# A minibinder against archaeal Rpo5

A leucine on a loop of the target lay against three binder side chains at once, a tyrosine, an isoleucine and a leucine from one helix, with a second helix adding another leucine. The target was Rpo5, a subunit of archaeal DNA-directed RNA polymerase, and the binder was a helical miniprotein of 92 residues. All structures and binding effects described here were inferred by computation, not observed.

Target sequence: MAKTIEKKQLDILQHKLVPNHVILSDKEKKDFLEKLKITPDQLPKIINTDPVAMYIDAKPGQIVKIIRKSHTAKEAVAYRLVVESNE

Starting binder: GSITKEEIEELLEEAFDYLYRKSPKAYNQLQASGIDYEYLAEIIFEELEENGGDRRVFKKALKELIELFEFYKDFYKDDGFQVLIDFLEEFL

Modelled complex:
């Protein structure tokens, strides 16, 4: 059976224990890559069937910003290229 | 005394080591989502600090974490997550 996430179970993906995932707009993606002078393939990857990626509807080729915030004001941010699962 | 951030981090690191030994794939899936033991320890410790170090708050946070890993176990159909869950349940 295909993987199924019921809407009530999706609330757990919004809990603070799961870092916030935000899809970069096309403009944000372009600006990000130009600023760092990198190509998308140089980024760490997240597959499109990742539960959080599926929840936010991230598509292959998009860049996801993963935000880890604490009240100590230290924000840890990671960027990942969304890629297609070969399954 | 109060549970320190370092103690929470060590507990979660050990739990994630069990996960990795049972299922490196499951471990890597969590890492790809940005869910690692350092992040989780920080969030749990912040919640504990905000509530005066109350052990009931710590146990509630562990129950919420177990629920998250039960979701991942069901989503991926991977028993490796059960090893992680069983370890954490010992601290409830």
């Amino acid at each position: 059976m295909a993987k199924t996430i019921e809407k009530k179970q999706l609330d757990i993906l919004q809990h603070k224990l799961v870092p916030n995932h935000v899809i970069l707009s096309d403009k944000e993606k372009k600006d990000f890559l130009e600023k760092l002078k990198i190509t998308p393939d140089q980024l760490p990857k997240i597959i499109n069937t990742d539960p959080v990626a599926m929840y936010i509807d991230a598509k292959p080729g998009q860049i996801v910003k993963i935000i880890r915030k604490s009240h100590t004001a230290k924000e840890a941010v990671a960027y990942r290229l969304v890629v297609e699962s070969n399954e | 005394g109060s549970i320190t951030k370092e103690e929470i981090e060590e507990l979660l690191e050990e739990a994630f080591d069990y996960l990795y030994r049972k299922s490196p794939k499951a471990y890597n899936q969590l890492q790809a989502s940005g869910i690692d033991y350092e992040y989780l320890a920080e969030i749990i410790f912040e919640e504990l600090e905000e509530n005066g170090g109350d052990r009931r708050v710590f146990k509630k946070a562990l129950k919420e974490l177990i629920e998250l890993f039960e979701f991942y176990k069901d989503f991926y159909k991977d028993d490796g997550f059960q090893v992680l869950i069983d370890f954490l349940e010992e601290f409830l």

Each design made one or two replacements in the parent sequence, meaning the best binder up to that point, and was compared with it.

## Helix 3 and the target's loops

The binder's Glu42 lay against target Ser70 and hydrogen-bonded to it. Shortening it with E42D made no appreciable difference in silico, and the parent sequence stayed. The aspartate still touched Ser70 without the hydrogen bond, which suggested that the bond was worth little.

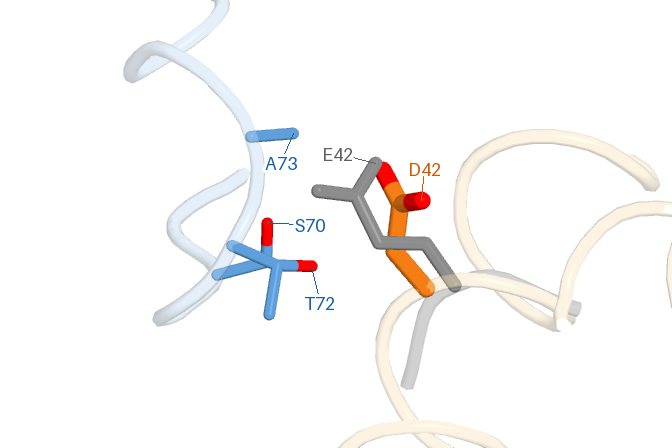
E42D beside target Ser70, Thr72 and Ala73, with the old side chain in gray, the new one in orange and target residues in blue. Each close-up shows one of several predicted models, with close polar atoms joined by dashes; some don't hold up in repeat predictions, and the text doesn't count them.

E42T put a small, neutral side chain in the same place opposite target Ser70. This design also matched the parent sequence and was set aside. Threonine only grazed the serine, so neither charge nor reach seemed important here.

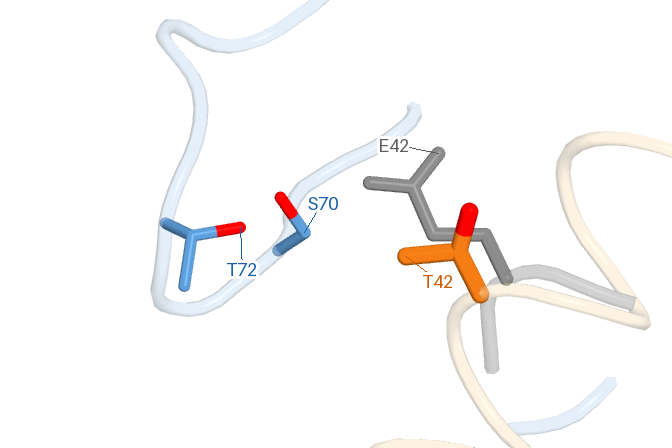
E42T with target Ser70 and Thr72.

Y39T replaced a tyrosine that rested on target Leu17, Pro19 and Arg68 and hydrogen-bonded to the backbone of target Lys16. It underperformed in silico. Threonine touched and hydrogen-bonded to Arg68 but lost the other partners, probably because it could not span the surface that the ring had covered.

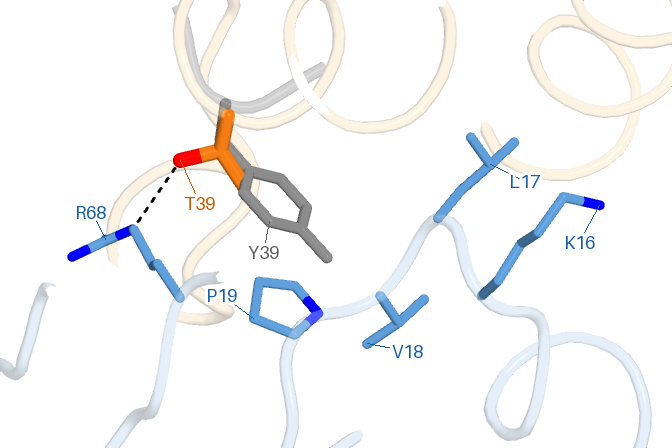
Y39T among target Lys16, Leu17, Pro19 and Arg68.

## Helices 1 and 2

E14R reversed a charge on binder helix 1, where the glutamate had no lasting contact with the target. The design outperformed the parent sequence in silico and took its place. Arginine made no lasting contact either, and although binder Glu42 now touched target Ala73, the contacts did not really explain the gain.

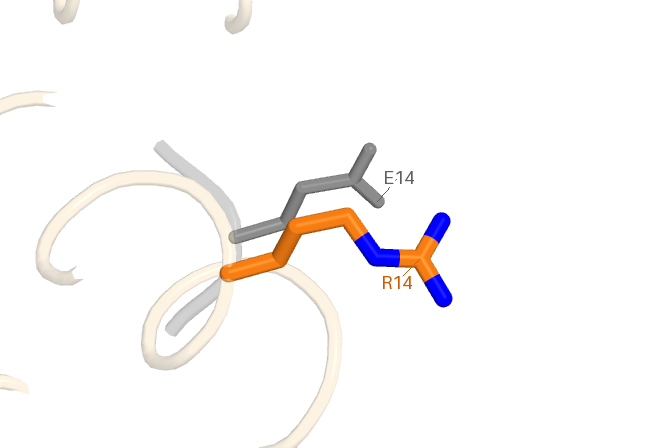
E14R, with no target residue near enough to be drawn.

On helix 2, S33N replaced a serine that made a backbone hydrogen bond with target His21. It outperformed in silico and was carried forward alongside E14R. Asparagine hydrogen-bonded to target His21 and Asp50 and lay against His21 and Val52. Its longer side chain, able both to donate and to accept hydrogen bonds, plausibly fitted this partly polar patch more fully.

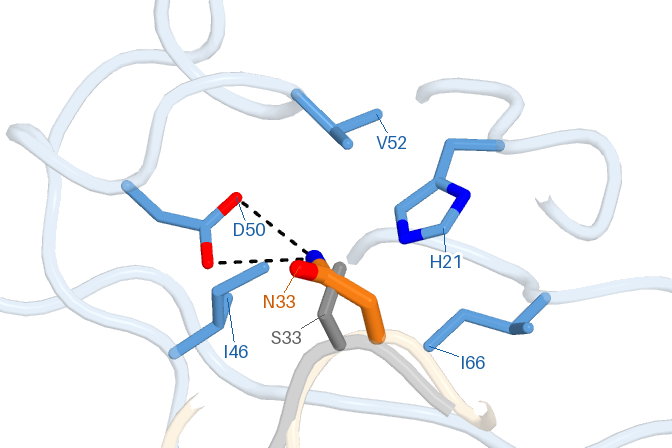
S33N with target His21, Asp50 and Val52.

## Around target Lys16

Y39K exchanged the ring lying across target Leu17, Pro19 and Arg68 for a flexible, positive side chain. The design underperformed by a wide margin in silico. No reliable bound arrangement emerged, so there were no new contacts to inspect. Losing the ring while bringing a positive charge near Arg68 was a possible cause.

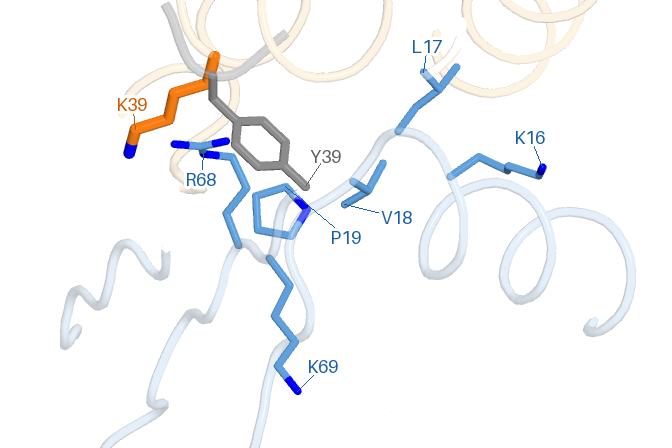
Y39K with target Lys16, Leu17, Pro19 and Arg68.

Farther along helix 3, E47Y replaced a glutamate that formed a salt bridge with target Lys16. The computed result was level with the parent sequence, which was retained. Tyrosine found no stable partner, and some helix 4 contacts shifted. The salt bridge appeared dispensable, as ion pairs exposed to water often are.

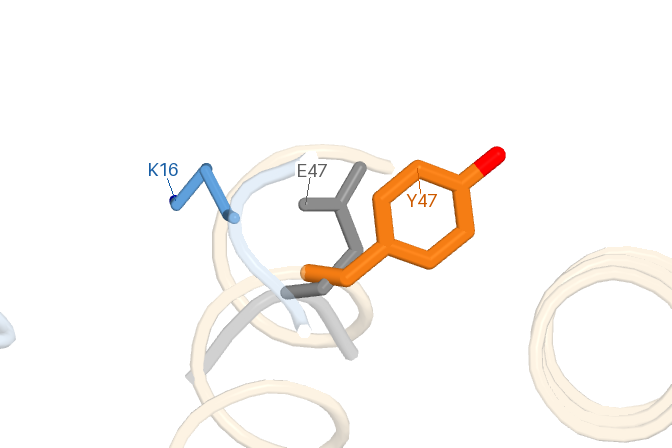
E47Y beside target Lys16.

## Helix 4 and the surface around target Pro51

The binder's Phe75 rested on target Pro51, and F75N turned it into a small amide. This design underperformed in silico. Asparagine only brushed target Lys8 and Pro51, and contacts rearranged elsewhere, with binder Asn33 losing target His21. Aromatic rings stack well on proline, and losing that support may have let the binder shift.

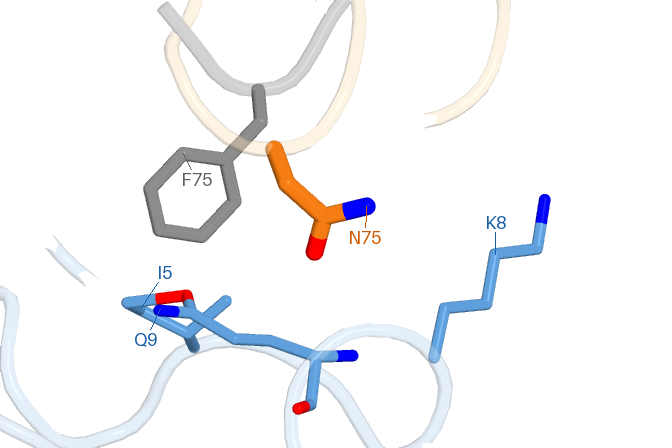
F75N, with the old binder laid onto the new pose, near target Ile5, Lys8 and Gln9.

One turn away, F71S replaced a ring that touched target Gln9, Ile12, Leu13 and Pro51. In silico, it underperformed severely. Of those four, serine kept only Ile12, and the distant binder Asn33 lost its hydrogen bond to target His21. The phenylalanine probably anchored helix 4 by filling a largely hydrophobic space between two target helices.

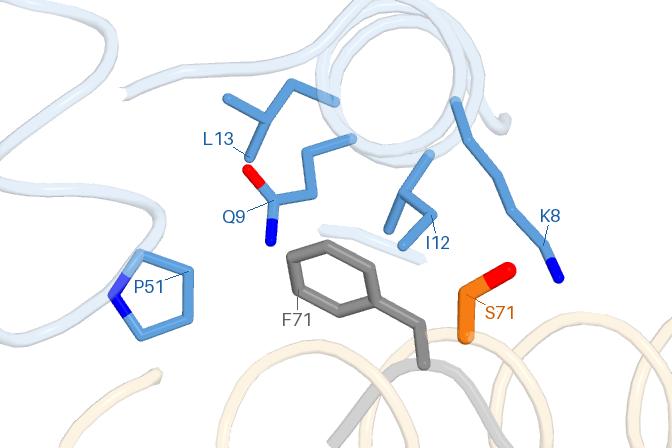
F71S among target Gln9, Ile12, Leu13 and Pro51.

D36N and Y76L came together, changing a loop aspartate that formed a salt bridge with target Arg68 and a tyrosine that lay on target Pro51. The pair underperformed in silico. Asn36 had no persistent contact, Leu76 scarcely reached the proline, and binder Gln31 lost its backbone hydrogen bond to target Arg80. Either replacement, or both, could have been responsible.

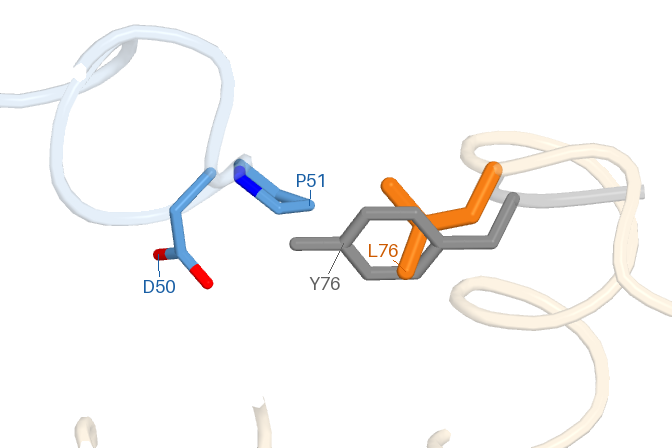
Y76L with target Asp50 and Pro51.

E64Q removed the charge from a glutamate that touched and hydrogen-bonded to target His15. The design performed much like the parent sequence and was not kept. Glutamine preserved both interactions, suggesting that a neutral polar partner served this histidine equally well.

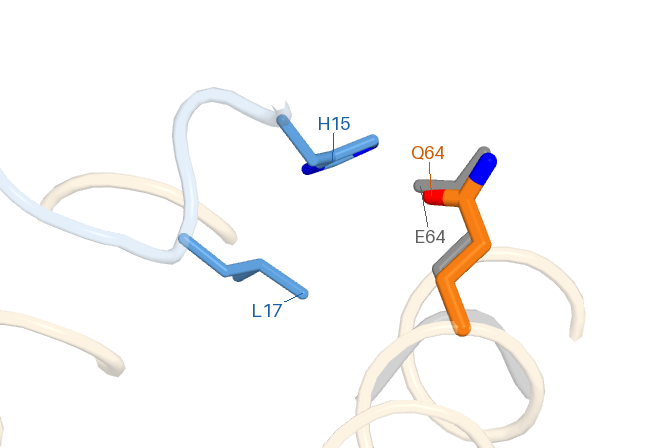
E64Q beside target His15 and Leu17.

## The aromatic side chains of helices 3 and 4

Y39W was combined with E42D. In the parent sequence, Tyr39 covered target Leu17, Pro19 and Arg68, while Glu42 hydrogen-bonded to target Ser70 and Thr72. The design outperformed in silico, and both replacements were carried forward. Tryptophan hydrogen-bonded to the backbone of target Leu17 and lay against Pro19, Arg68 and Lys69, whereas Asp42 made only glancing contacts. Since E42D alone had been neutral, the larger ring was a plausible contributor, but Y39W was never tried by itself.

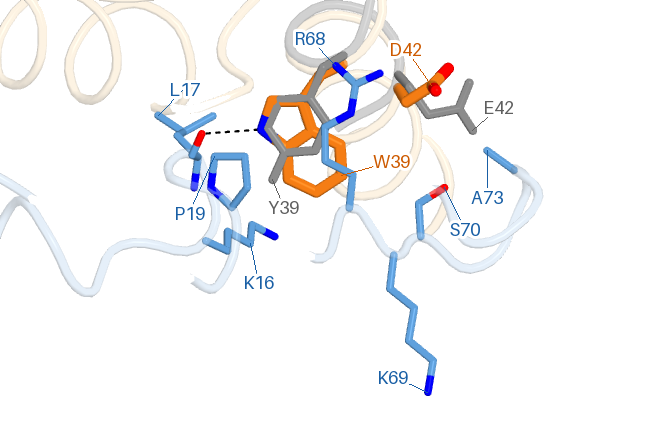
Y39W and E42D with target Leu17, Pro19, Arg68, Lys69 and Ser70.

F71A put a methyl side chain where the ring had met target Gln9, Ile12, Leu13 and Pro51. It greatly underperformed the new parent sequence in silico. Alanine hardly reached Ile12, and the neighbouring binder Tyr72 came away from Pro51. With serine and alanine both so costly, lost bulk seemed a better explanation than added polarity.

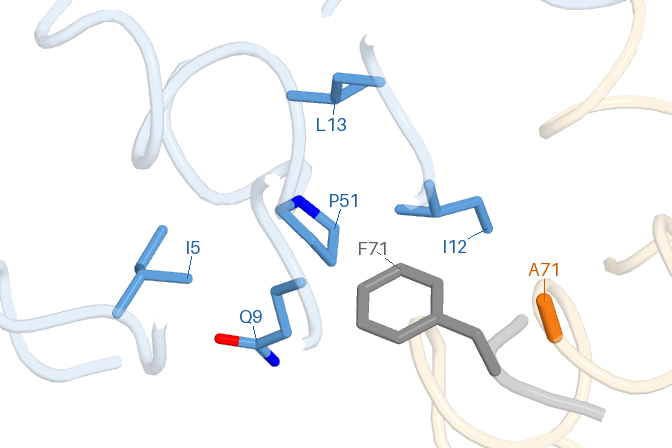
F71A among target Gln9, Ile12, Leu13 and Pro51.

## The end of helix 2 and the flanking contacts

N33I replaced the asparagine that hydrogen-bonded to target His21 and Asp50. The outcome was essentially unchanged in silico, so asparagine stayed. Isoleucine made a backbone hydrogen bond with His21 and leaned on target Ile46 and Val52, while binder Tyr72 picked up a bond to Asp50. Hydrophobic contact apparently could stand in for the amide's polar interactions.

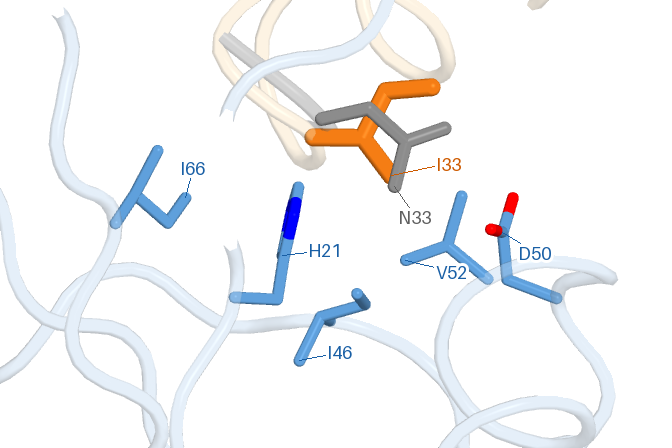
N33I with target His21, Ile46, Asp50 and Val52.

G34S and F75W changed two separate regions. Binder Gly34 made a backbone hydrogen bond to target Arg68, and Phe75 by then touched target Ile5, Pro51 and Met54. Together the replacements outperformed in silico, giving a new parent sequence.

Serine kept the backbone bond, lay against Arg68 and added a hydrogen bond to target Arg80. Tryptophan retained the phenylalanine's partners, gained contact and a backbone hydrogen bond with target Lys3, and bonded to the backbone of target Thr49, as its indole NH allows. Both added interactions while preserving their old ones, so the gain could not be assigned to either alone.

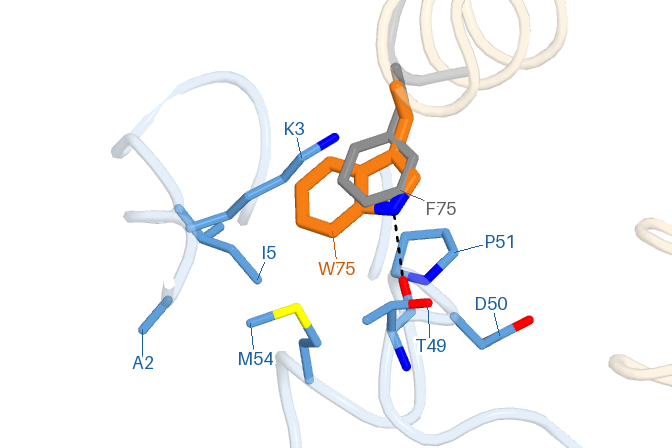
F75W with target Lys3, Ile5, Thr49, Pro51 and Met54.

The binder's Gln31 reached target Arg80 through a backbone hydrogen bond. With Q31L the design tied with the parent sequence in silico and was not adopted. Leucine made the same bond, presumably because a main-chain interaction depends little on the side chain.

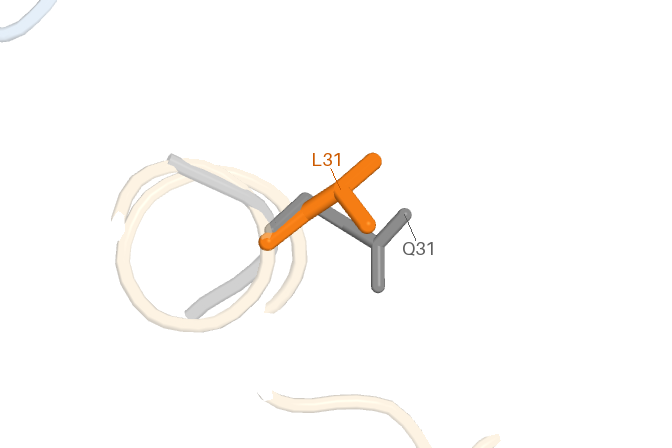
Q31L, with no target residue close enough to be shown.

## Helix 3 over target Leu17

W39Y and I43V changed the tryptophan lying on target Pro19, Arg68 and Lys69 and the isoleucine touching target Lys16 and Leu17. The pair came out even in silico, leaving the parent sequence in place. Tyrosine covered the tryptophan's partners along with target Leu17 and Ser70, and bonded to the backbones of Lys16 and Lys69. Valine kept both of the isoleucine's contacts. Either ring therefore seemed workable, and any advantage of tryptophan may have depended on its neighbours.

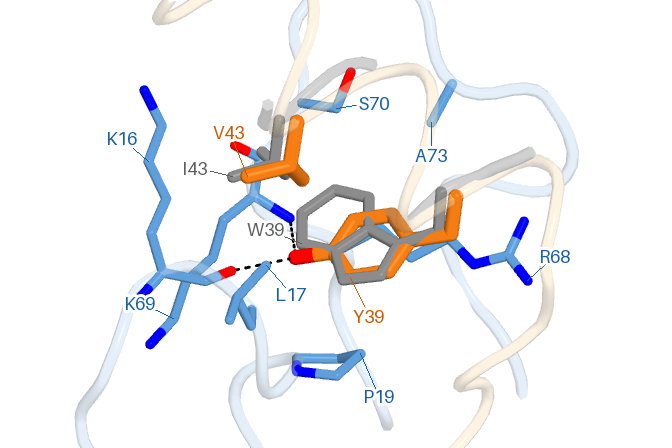
W39Y and I43V with target Lys16, Leu17, Pro19, Arg68 and Lys69.

## The whole interface

The best design overall carried E14R, S33N, G34S, Y39W, E42D and F75W. It far outperformed the starting binder in silico, and its interface was predicted with confidence.

Final binder: GSITKEEIEELLERAFDYLYRKSPKAYNQLQANSIDYEWLADIIFEELEENGGDRRVFKKALKELIELFEFYKDWYKDDGFQVLIDFLEEFL

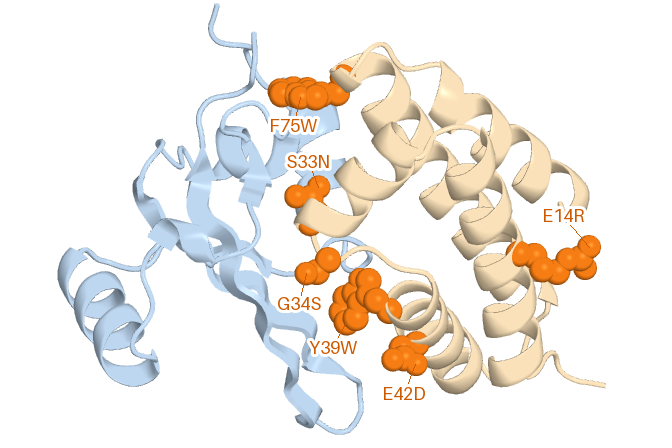
The final complex, with the target in pale blue, the binder in pale orange and side chains that differ from the start as orange spheres.

The predictions favored a binder resting on three aromatic side chains. Position 71 called for the bulk of phenylalanine against target Ile12, Leu13 and Pro51. Position 39 suited tyrosine or tryptophan, either of which could cover target Pro19 and Arg68 while hydrogen-bonding to the target backbone. Position 75 favored a ring on target Pro51, and did best as tryptophan in combination with Ser34. At binder position 33, asparagine improved on serine, and isoleucine later did about as well as asparagine.

Binder positions 31, 42, 47 and 64 tolerated the replacements tried, and Arg14 helped for no evident structural reason. The predictions argued against small side chains at any of the three aromatic positions, against lysine at 39, and against giving up the binder's Asp36 salt bridge and Tyr76 ring together.